Reshaping a nanobody against a DUF503 domain-containing protein

The starting design is a nanobody modelled across a helix and the neighbouring strands of its target, a DUF503 domain-containing protein from the FCB group.

Target sequence: MVVLVGEIQLHLPESSSLKDKRQVIKSLKERIGSRFNVSVAEVDFNELWQRSTVGIAVVSSAMDHAEEVMSKVVDFVERDGRAQVLDVIVEDR

Starting binder sequence: QLQLVESGGGLVQAGGSMRLSCAASRNIALATMGWHRQAPGKQRELVAKIWFTQIDYADSVKGRFTISRDNTKNTVYLQMNSLKVEDTAVYYCAAYDLLYKRTYWGQGTQVTVSS

In silico complex, binder last:
């Protein structure tokens, strides 16, 4: 069993309120959870209008599969376009 | 294993333009992608690298070269404009994979700029 965790650091340049940010982040979390077999949560900057860190956990029998899933999640967030990916930190556990 | 294949090189006159492509065998969202070059008798040098919103260029190519990436095609590009004879080199695509913490190299593509 392998566990891969990722922290996706986001900037939301078009968000003008905490409500705007939370709508985008809630939508991203729901869409990630429905498309990928991962756990997802906002893990930092919950109170900021234009920043968020989204945490992802992937459980798999193989590290290369976990990496592929994580890569697809990050690509999905990037292609969504409402949030700009600033950085990603990835660790196995 | 990540495999990288460069294409688009060739012969071009000074002042001309050329676009290099680097196809990766898997998704590159978790890799820092870059271009290096090695002129005859010289050490391999960084030309450009890209990591999400972070792009870095060698001083000698700033304003003339543009790196870009398309994760849906697993491809990185180097648009080279206003080419000079001193840009003549073998250009290598590189990927530093964050998960496996190793650098992968392509086989290189020759760019020759004639005066």
């Amino acid at each position: 069993m392998v566990v891969l965790v990722g922290e996706i650091q986001l900037h939301l340049p078009e968000s003008s309120s905490l409500k705007d940010k939370r709508q985008v982040i809630k939508s991203l979390k729901e869409r990630i959870g429905s498309r990928f077999n991962v756990s997802v949560a906002e893990v930092d900057f919950n109170e900021l209008w234009q920043r968020s860190t989204v945490g992802i956990a992937v459980v798999s029998s193989a590290m290369d599969h976990a990496e592929e899933v994580m890569s697809k999640v990050v690509d999905f967030v990037e292609r969504d376009g409402r949030a700009q990916v600033l950085d990603v930190i990835v660790e196995d556990r | 294993q990540l495999q990288l294949v460069e294409s688009g090189g060739g012969l071009v006159q000074a002042g001309g333009s050329m676009r290099l492509s680097c196809a990766a065998s898997r998704n590159i969202a978790l890799a820092t992608m870059g271009w290096h070059r090695q002129a005859p008798g010289k050490q391999r040098e960084l030309v450009a690298k890209i990591w999400f919103t972070q792009i870095d260029y060698a001083d000698s190519v700033k304003g003339r070269f543009t790196i870009s990436r398309d994760n849906t095609k697993n491809t990185v590009y180097l648009q080279m404009n206003s080419l000079k004879v001193e840009d003549t080199a073998v250009y290598y695509c590189a990927a530093y994979d964050l998960l496996y913490k190793r650098t992968y190299w392509g086989q290189g593509t020759q760019v020759t700029v004639s005066s």

Numbering runs sequentially along each chain, not by an antibody scheme. In the binder's CDR1 loop, Arg26 forms a salt bridge with target Glu67, and Leu30 rests against target Met70, Ser71 and Val90. In CDR2, Phe52 spans helix and strand, touching target Val74, Glu78, Val85, Asp87 and Val88. In CDR3, Leu99 lies against target Leu4, Met63 and Glu67. The binder's framework reaches target Glu78 through Arg69 and Asn71.

Every structure and outcome here comes from computational prediction, and nothing is measured in a lab. Each round makes replacements in the incumbent, the best binder so far.

1. Does the Leu30→Ile/Leu99→Ile variant gain or lose affinity for the target? Result: It is predicted to lose a great deal, and the starting design stays. Both leucines cover partly nonpolar target surface, and with isoleucines the binder cannot be placed reliably. Branching closer to the backbone may spoil the fit, though either replacement could be responsible.

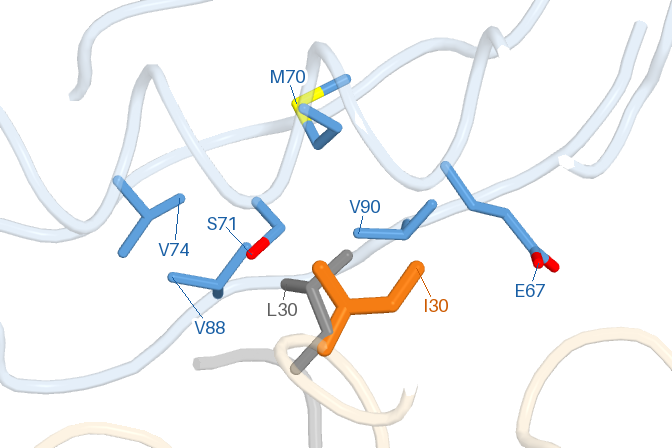
Leu30→Ile, with the old side chain gray, the new one orange, and target residues including Met70, Ser71 and Val90 blue. Each close-up shows one of several predicted models, with close polar atoms joined by dashes; the text follows the consensus of the predictions, so the two can differ.

2. Can Phe52→Ile be made without losing binding? Result: No, predicted binding drops sharply, so Phe52 stays. Its ring touches target Val74, Val85 and Val88, whereas the variant has no dependable binding geometry. Isoleucine is also hydrophobic, which suggests that this patch needs the reach and flat face of the ring.

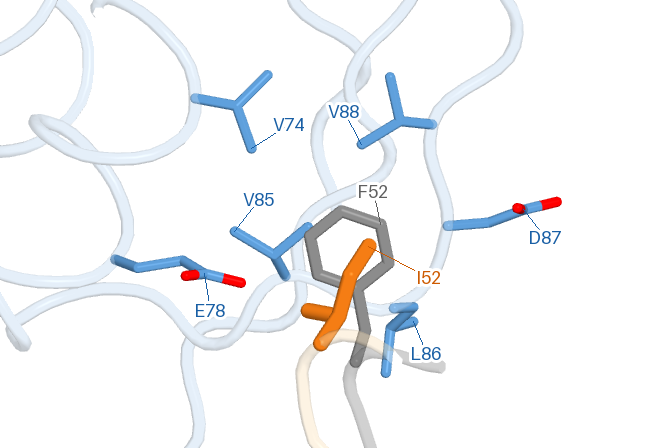
Phe52→Ile among target Val74, Val85 and Val88.

3. True or false: would the Asn27→Ser variant outperform the incumbent? Result: True, it is predicted to bind better and becomes the incumbent. Asparagine in CDR1 presses against target Ser71, while the smaller serine only grazes target Ser71 and Asp75. Elsewhere, binder Leu99 gains target Val90, and binder Tyr100 meets target Met63 and hydrogen-bonds to target Asp64. Less bulk against the helix may let CDR3 settle closer.

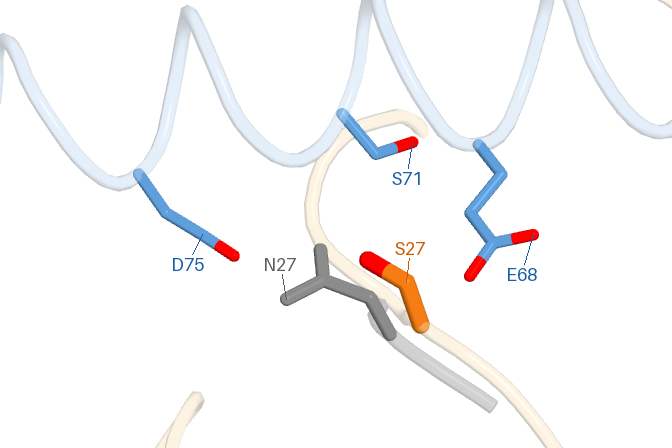
Asn27→Ser beside target Glu68, Ser71 and Asp75.

4. Does affinity rise or fall with Phe52→Tyr/Tyr100→Arg? Result: Predicted affinity falls, and the incumbent stands. Binder Tyr52 keeps the valine contacts but trades target Glu78 for Asp87. Binder Arg100 exchanges tyrosine's contacts for salt bridges with target Asp64 and Glu67. Binder Thr53 takes over Gln54's hydrogen bond to the target Leu86 backbone, while binder Leu30 and Leu99 lose target Val90 and Met63, respectively. The lost packing may outweigh the new charge pairs.

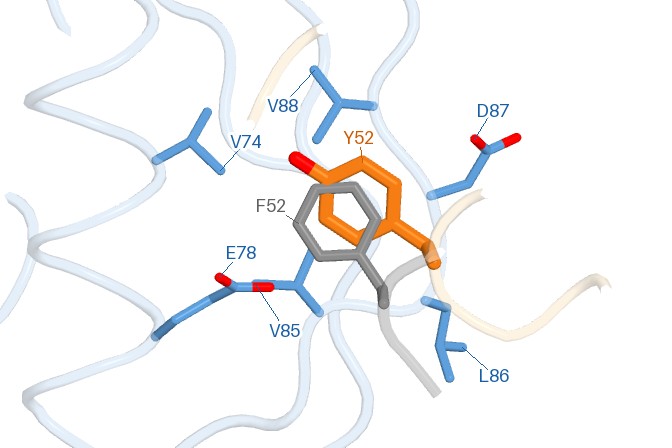
Phe52→Tyr with target Val74, Glu78, Val85, Asp87 and Val88.

5. Is binding preserved after Arg26→Thr/Phe52→Val? Result: No, it is expected to drop steeply, and neither replacement is kept. The pair removes both a charge partner for target Glu67 and the ring over the target's valines, leaving no trustworthy pose. Given round 2, losing the ring could be explanation enough.

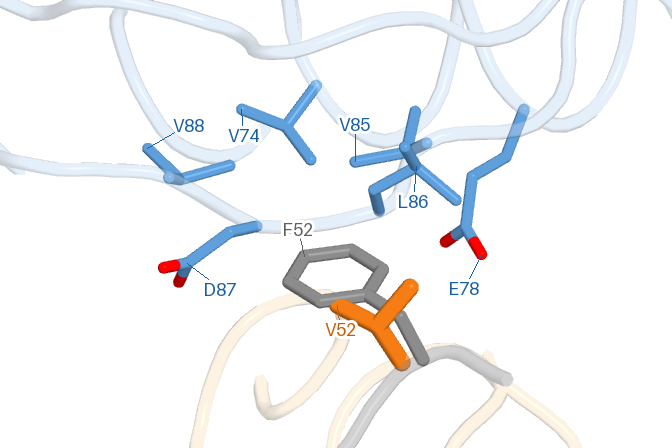
Phe52→Val, laid onto the earlier design's pose, near target Val74, Val85 and Val88.

6. True or false: would Ser27→Arg/Leu99→Val bind better than the incumbent? Result: False, it is predicted to do far worse and is dropped. Binder Ser27 only brushes the helix, and binder Leu99 contacts target Met63, Glu67 and Val90. The variant's placement is uncertain, so its contacts cannot be read. Arginine may crowd the helix, valine may be too short, or both.

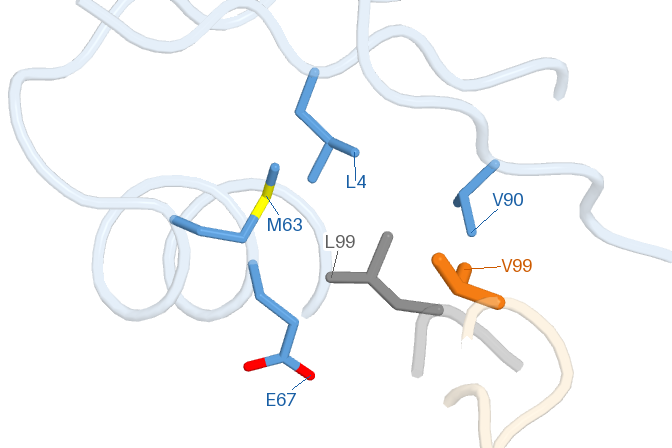
Leu99→Val, superimposed on the earlier design's pose, with target Leu4, Met63, Glu67 and Val90.

7. Does Arg26→Lys/Thr53→Ala gain or lose affinity? Result: Neither; predicted affinity is about the same, and the incumbent remains. Lysine keeps the positive charge and the salt bridge with target Glu67. In CDR2, threonine's faint contact with target Val85 and Leu86 gives way to alanine resting on target Gln84. Both replacements may be neutral here, or their effects may cancel.

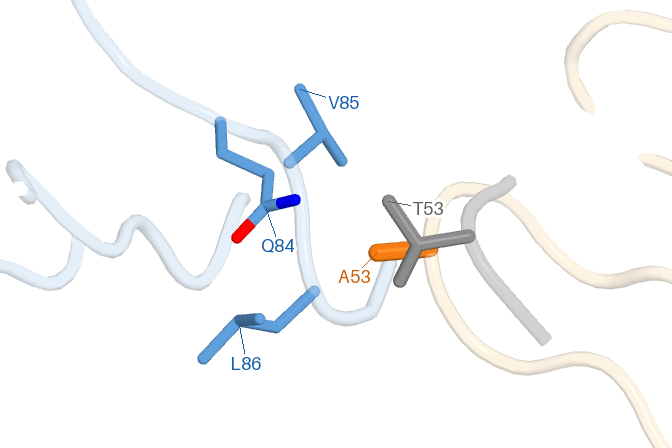
Thr53→Ala beside target Gln84, Val85 and Leu86.

8. Can Leu99→Trp be introduced at no cost to binding? Result: No, computed binding falls a long way, so Leu99 stays. Leucine fits against target Met63, Glu67 and Val90, but tryptophan yields no convincing complex. Its rigid double ring is probably too bulky for that space.

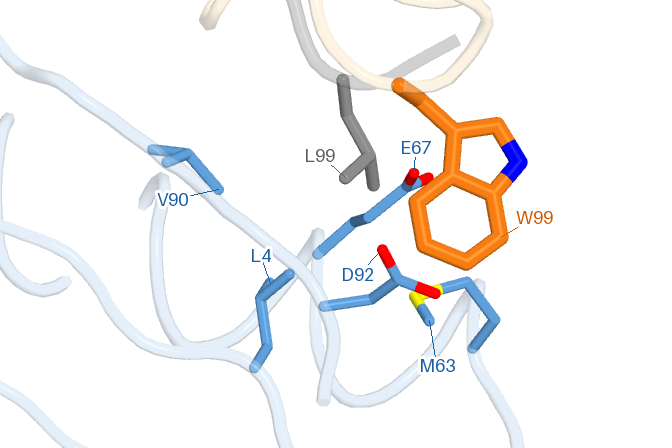
Leu99→Trp among target Leu4, Met63, Glu67 and Val90.

9. True or false: would Tyr100→Arg/Arg102→Glu outperform the incumbent? Result: True, predicted binding improves, and both replacements are carried forward. Binder residue 100 leaves target Met63 and Asp64 for a salt bridge with target Glu67, a plausible match for this acidic helix. Binder residue 102 has no lasting target contact in either form, so any contribution is presumably indirect. Binder Phe52 gains target Leu86 and Asp87 but leaves Glu78, binder Leu30 trades target Val90 for Val74, and binder Trp51 loses its hydrogen bond to target Asp87. This round alone cannot divide the credit.

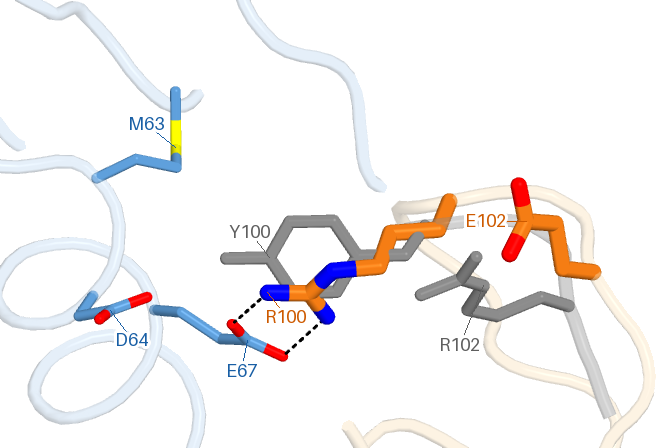
Tyr100→Arg/Arg102→Glu, shown with target Met63, Asp64 and Glu67.

10. Does Phe52→Arg raise or lower affinity? Result: It lowers predicted affinity greatly and is discarded. Phenylalanine now covers target Val74 and the stretch from Val85 to Val88, while arginine gives no reliable pose. Despite the acidic residues nearby, putting a charge on this largely nonpolar patch is probably costly.

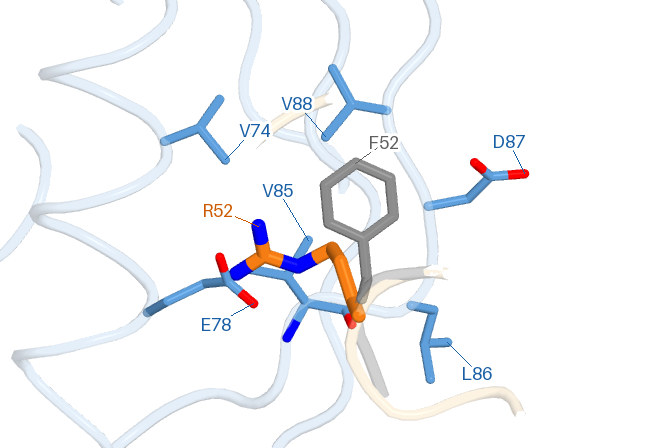
Phe52→Arg, overlaid on the earlier design's pose, near target Val74, Glu78, Val85 and Asp87.

11. Can the binder take Leu99→Met without losing binding? Result: No, binding is expected to drop, and leucine is retained. Methionine keeps target Leu4, Glu67 and Val90, swapping target Glu91 for Met63. These similar contacts do not explain the loss, although a more flexible side chain may cost more to hold in place.

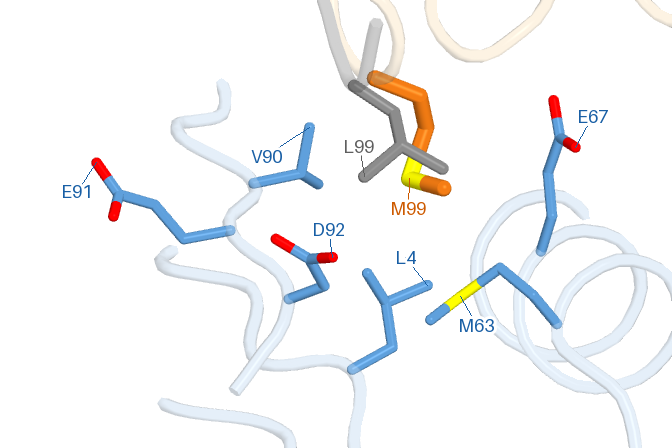
Leu99→Met with target Leu4, Met63, Glu67, Val90 and Glu91.

12. True or false: would Thr53→Ala alone beat the incumbent? Result: True, it is predicted to bind better and takes over. Alanine keeps the backbone-to-backbone hydrogen bond with target Val85 but gives up threonine's side-chain bond to that backbone and its contact with target Gln84. Binder Leu30 also loses target Val74, so the contacts do not account for the gain. A small side chain may sit more easily beside the strand. If so, the tie in round 7 could reflect the accompanying Arg26→Lys or the earlier CDR3.

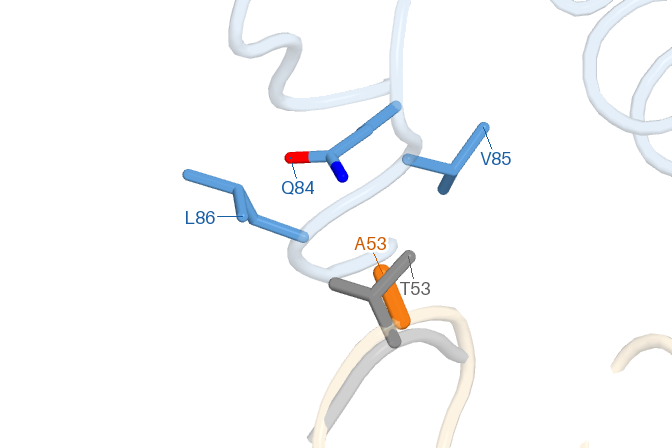
Thr53→Ala alongside target Gln84, Val85 and Leu86.

13. Does the Arg100→His variant gain or lose affinity? Result: It is predicted to lose affinity, so Arg100 stays. The salt bridge with target Glu67 dwindles to a glancing contact. Histidine is shorter and mostly uncharged at neutral pH, which likely makes it a poorer partner for glutamate.

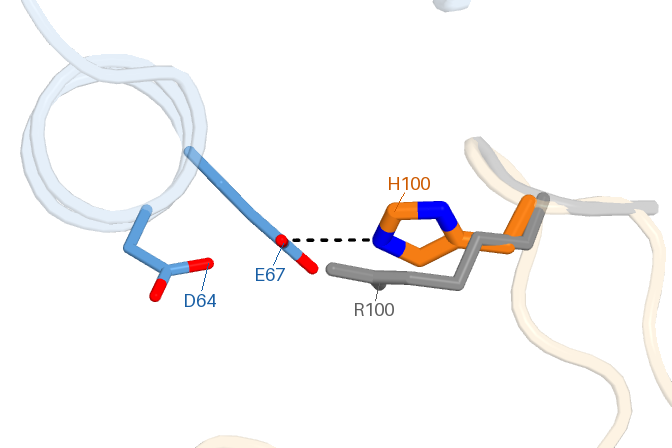
Arg100→His near target Asp64 and Glu67.

14. Does binding hold up under Ala53→Thr/Gln54→Ser? Result: No, modelled binding weakens, and the incumbent is unchanged. Threonine regains target Gln84 and its extra bond to the target Val85 backbone. Serine, however, scarcely reaches target Leu86, whose backbone accepts or donates a hydrogen bond with glutamine. Reversing round 12 could explain the drop by itself, so the cost of serine is uncertain.

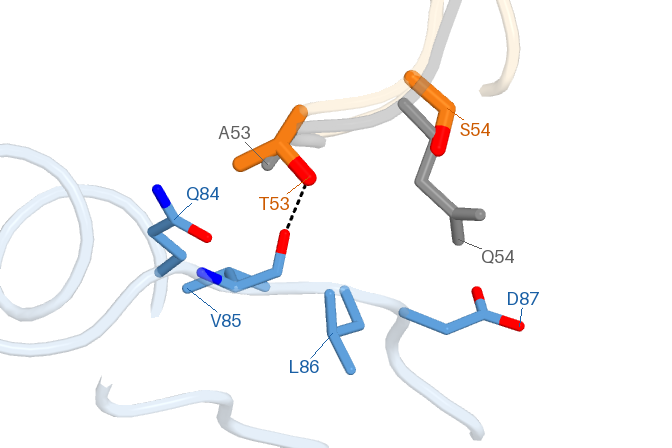
Ala53→Thr/Gln54→Ser along target Gln84, Val85, Leu86 and Asp87.

15. True or false: would Ala53→Thr/Arg100→Tyr outperform the incumbent? Result: False, it is predicted to underperform badly and is set aside. Threonine makes the same contacts as in round 14. Tyrosine loses the salt bridge and merely skims target Met63, Asp64 and Glu67, though binder Leu30 regains target Val90. The loss is larger than the gain in round 12, which suggests that binder Arg100 matters in its own right.

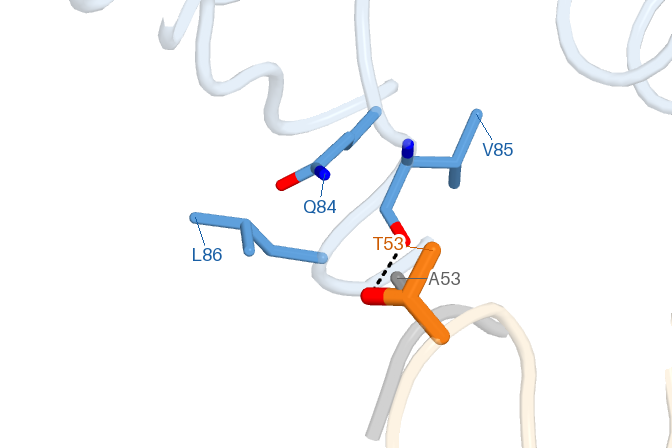
Ala53→Thr next to target Gln84, Val85 and Leu86.

16. Does affinity go up or down with Phe52→Trp/Ala53→Phe? Result: Predicted affinity goes far down, and the pair is not kept. Tryptophan still covers the target's valines. The new phenylalanine touches target Gln84 and Leu86 but lacks alanine's backbone bond to target Val85. Binder Gln54 loses its bond to target Leu86, and binder Arg69 its salt bridge with target Glu78. Hydrogen bonds appear from binder Ser27 and Trp51 to target Asp75 and Asp87, respectively, but apparently do not compensate. The added bulk may push CDR2 out of line with the strand.

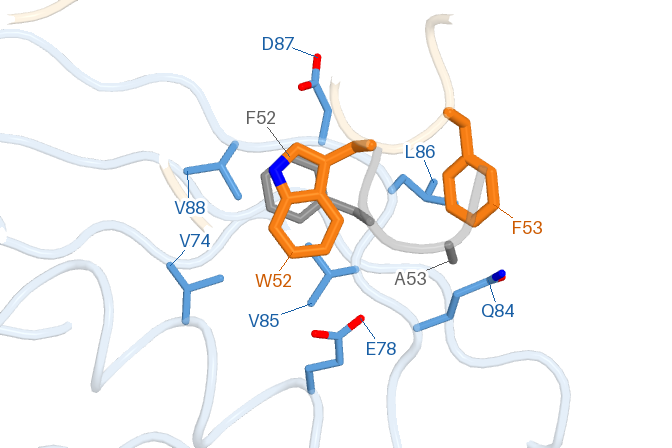
Phe52→Trp/Ala53→Phe with target Val74, Glu78 and Gln84 through Val88.

The best design overall comes from round 12 and carries Asn27→Ser/Thr53→Ala/Tyr100→Arg/Arg102→Glu. It is predicted to bind far better than the start, with a confidently modelled interface.

Final binder sequence: QLQLVESGGGLVQAGGSMRLSCAASRSIALATMGWHRQAPGKQRELVAKIWFAQIDYADSVKGRFTISRDNTKNTVYLQMNSLKVEDTAVYYCAAYDLLRKETYWGQGTQVTVSS

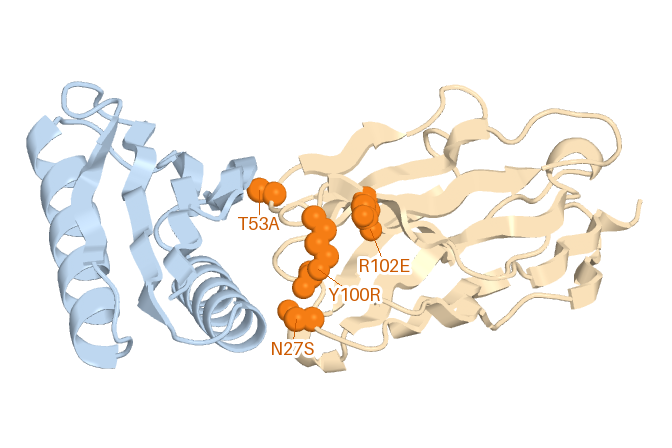
The whole final complex, with the target pale blue, the binder pale orange, and side chains that differ from the start as orange spheres.

Against this target, the predictions favor closely fitted hydrophobic side chains: binder Phe52 over target Val74 and Val85 to Val88, and binder Leu99 against target Leu4 and Val90. Every variant that alters either fares worse. Isoleucine or arginine at 52 and tryptophan or methionine at 99 are the clearest choices to avoid, since each is tested alone. Binder Ala29 and Leu30 add packing on the helix, though neither has its role isolated.

Around that core, the predictions favor small residues, serine at binder position 27 and alanine at 53, and disfavor enlarging 52 and 53 together. The preferred pose has binder Ala53 and Gln54 hydrogen-bonded to the target backbone at Val85 and Leu86. The acidic helix appears to want long, positive partners: binder Arg100, rather than histidine or tyrosine, for target Glu67, and the never-varied framework Arg69 for target Glu78.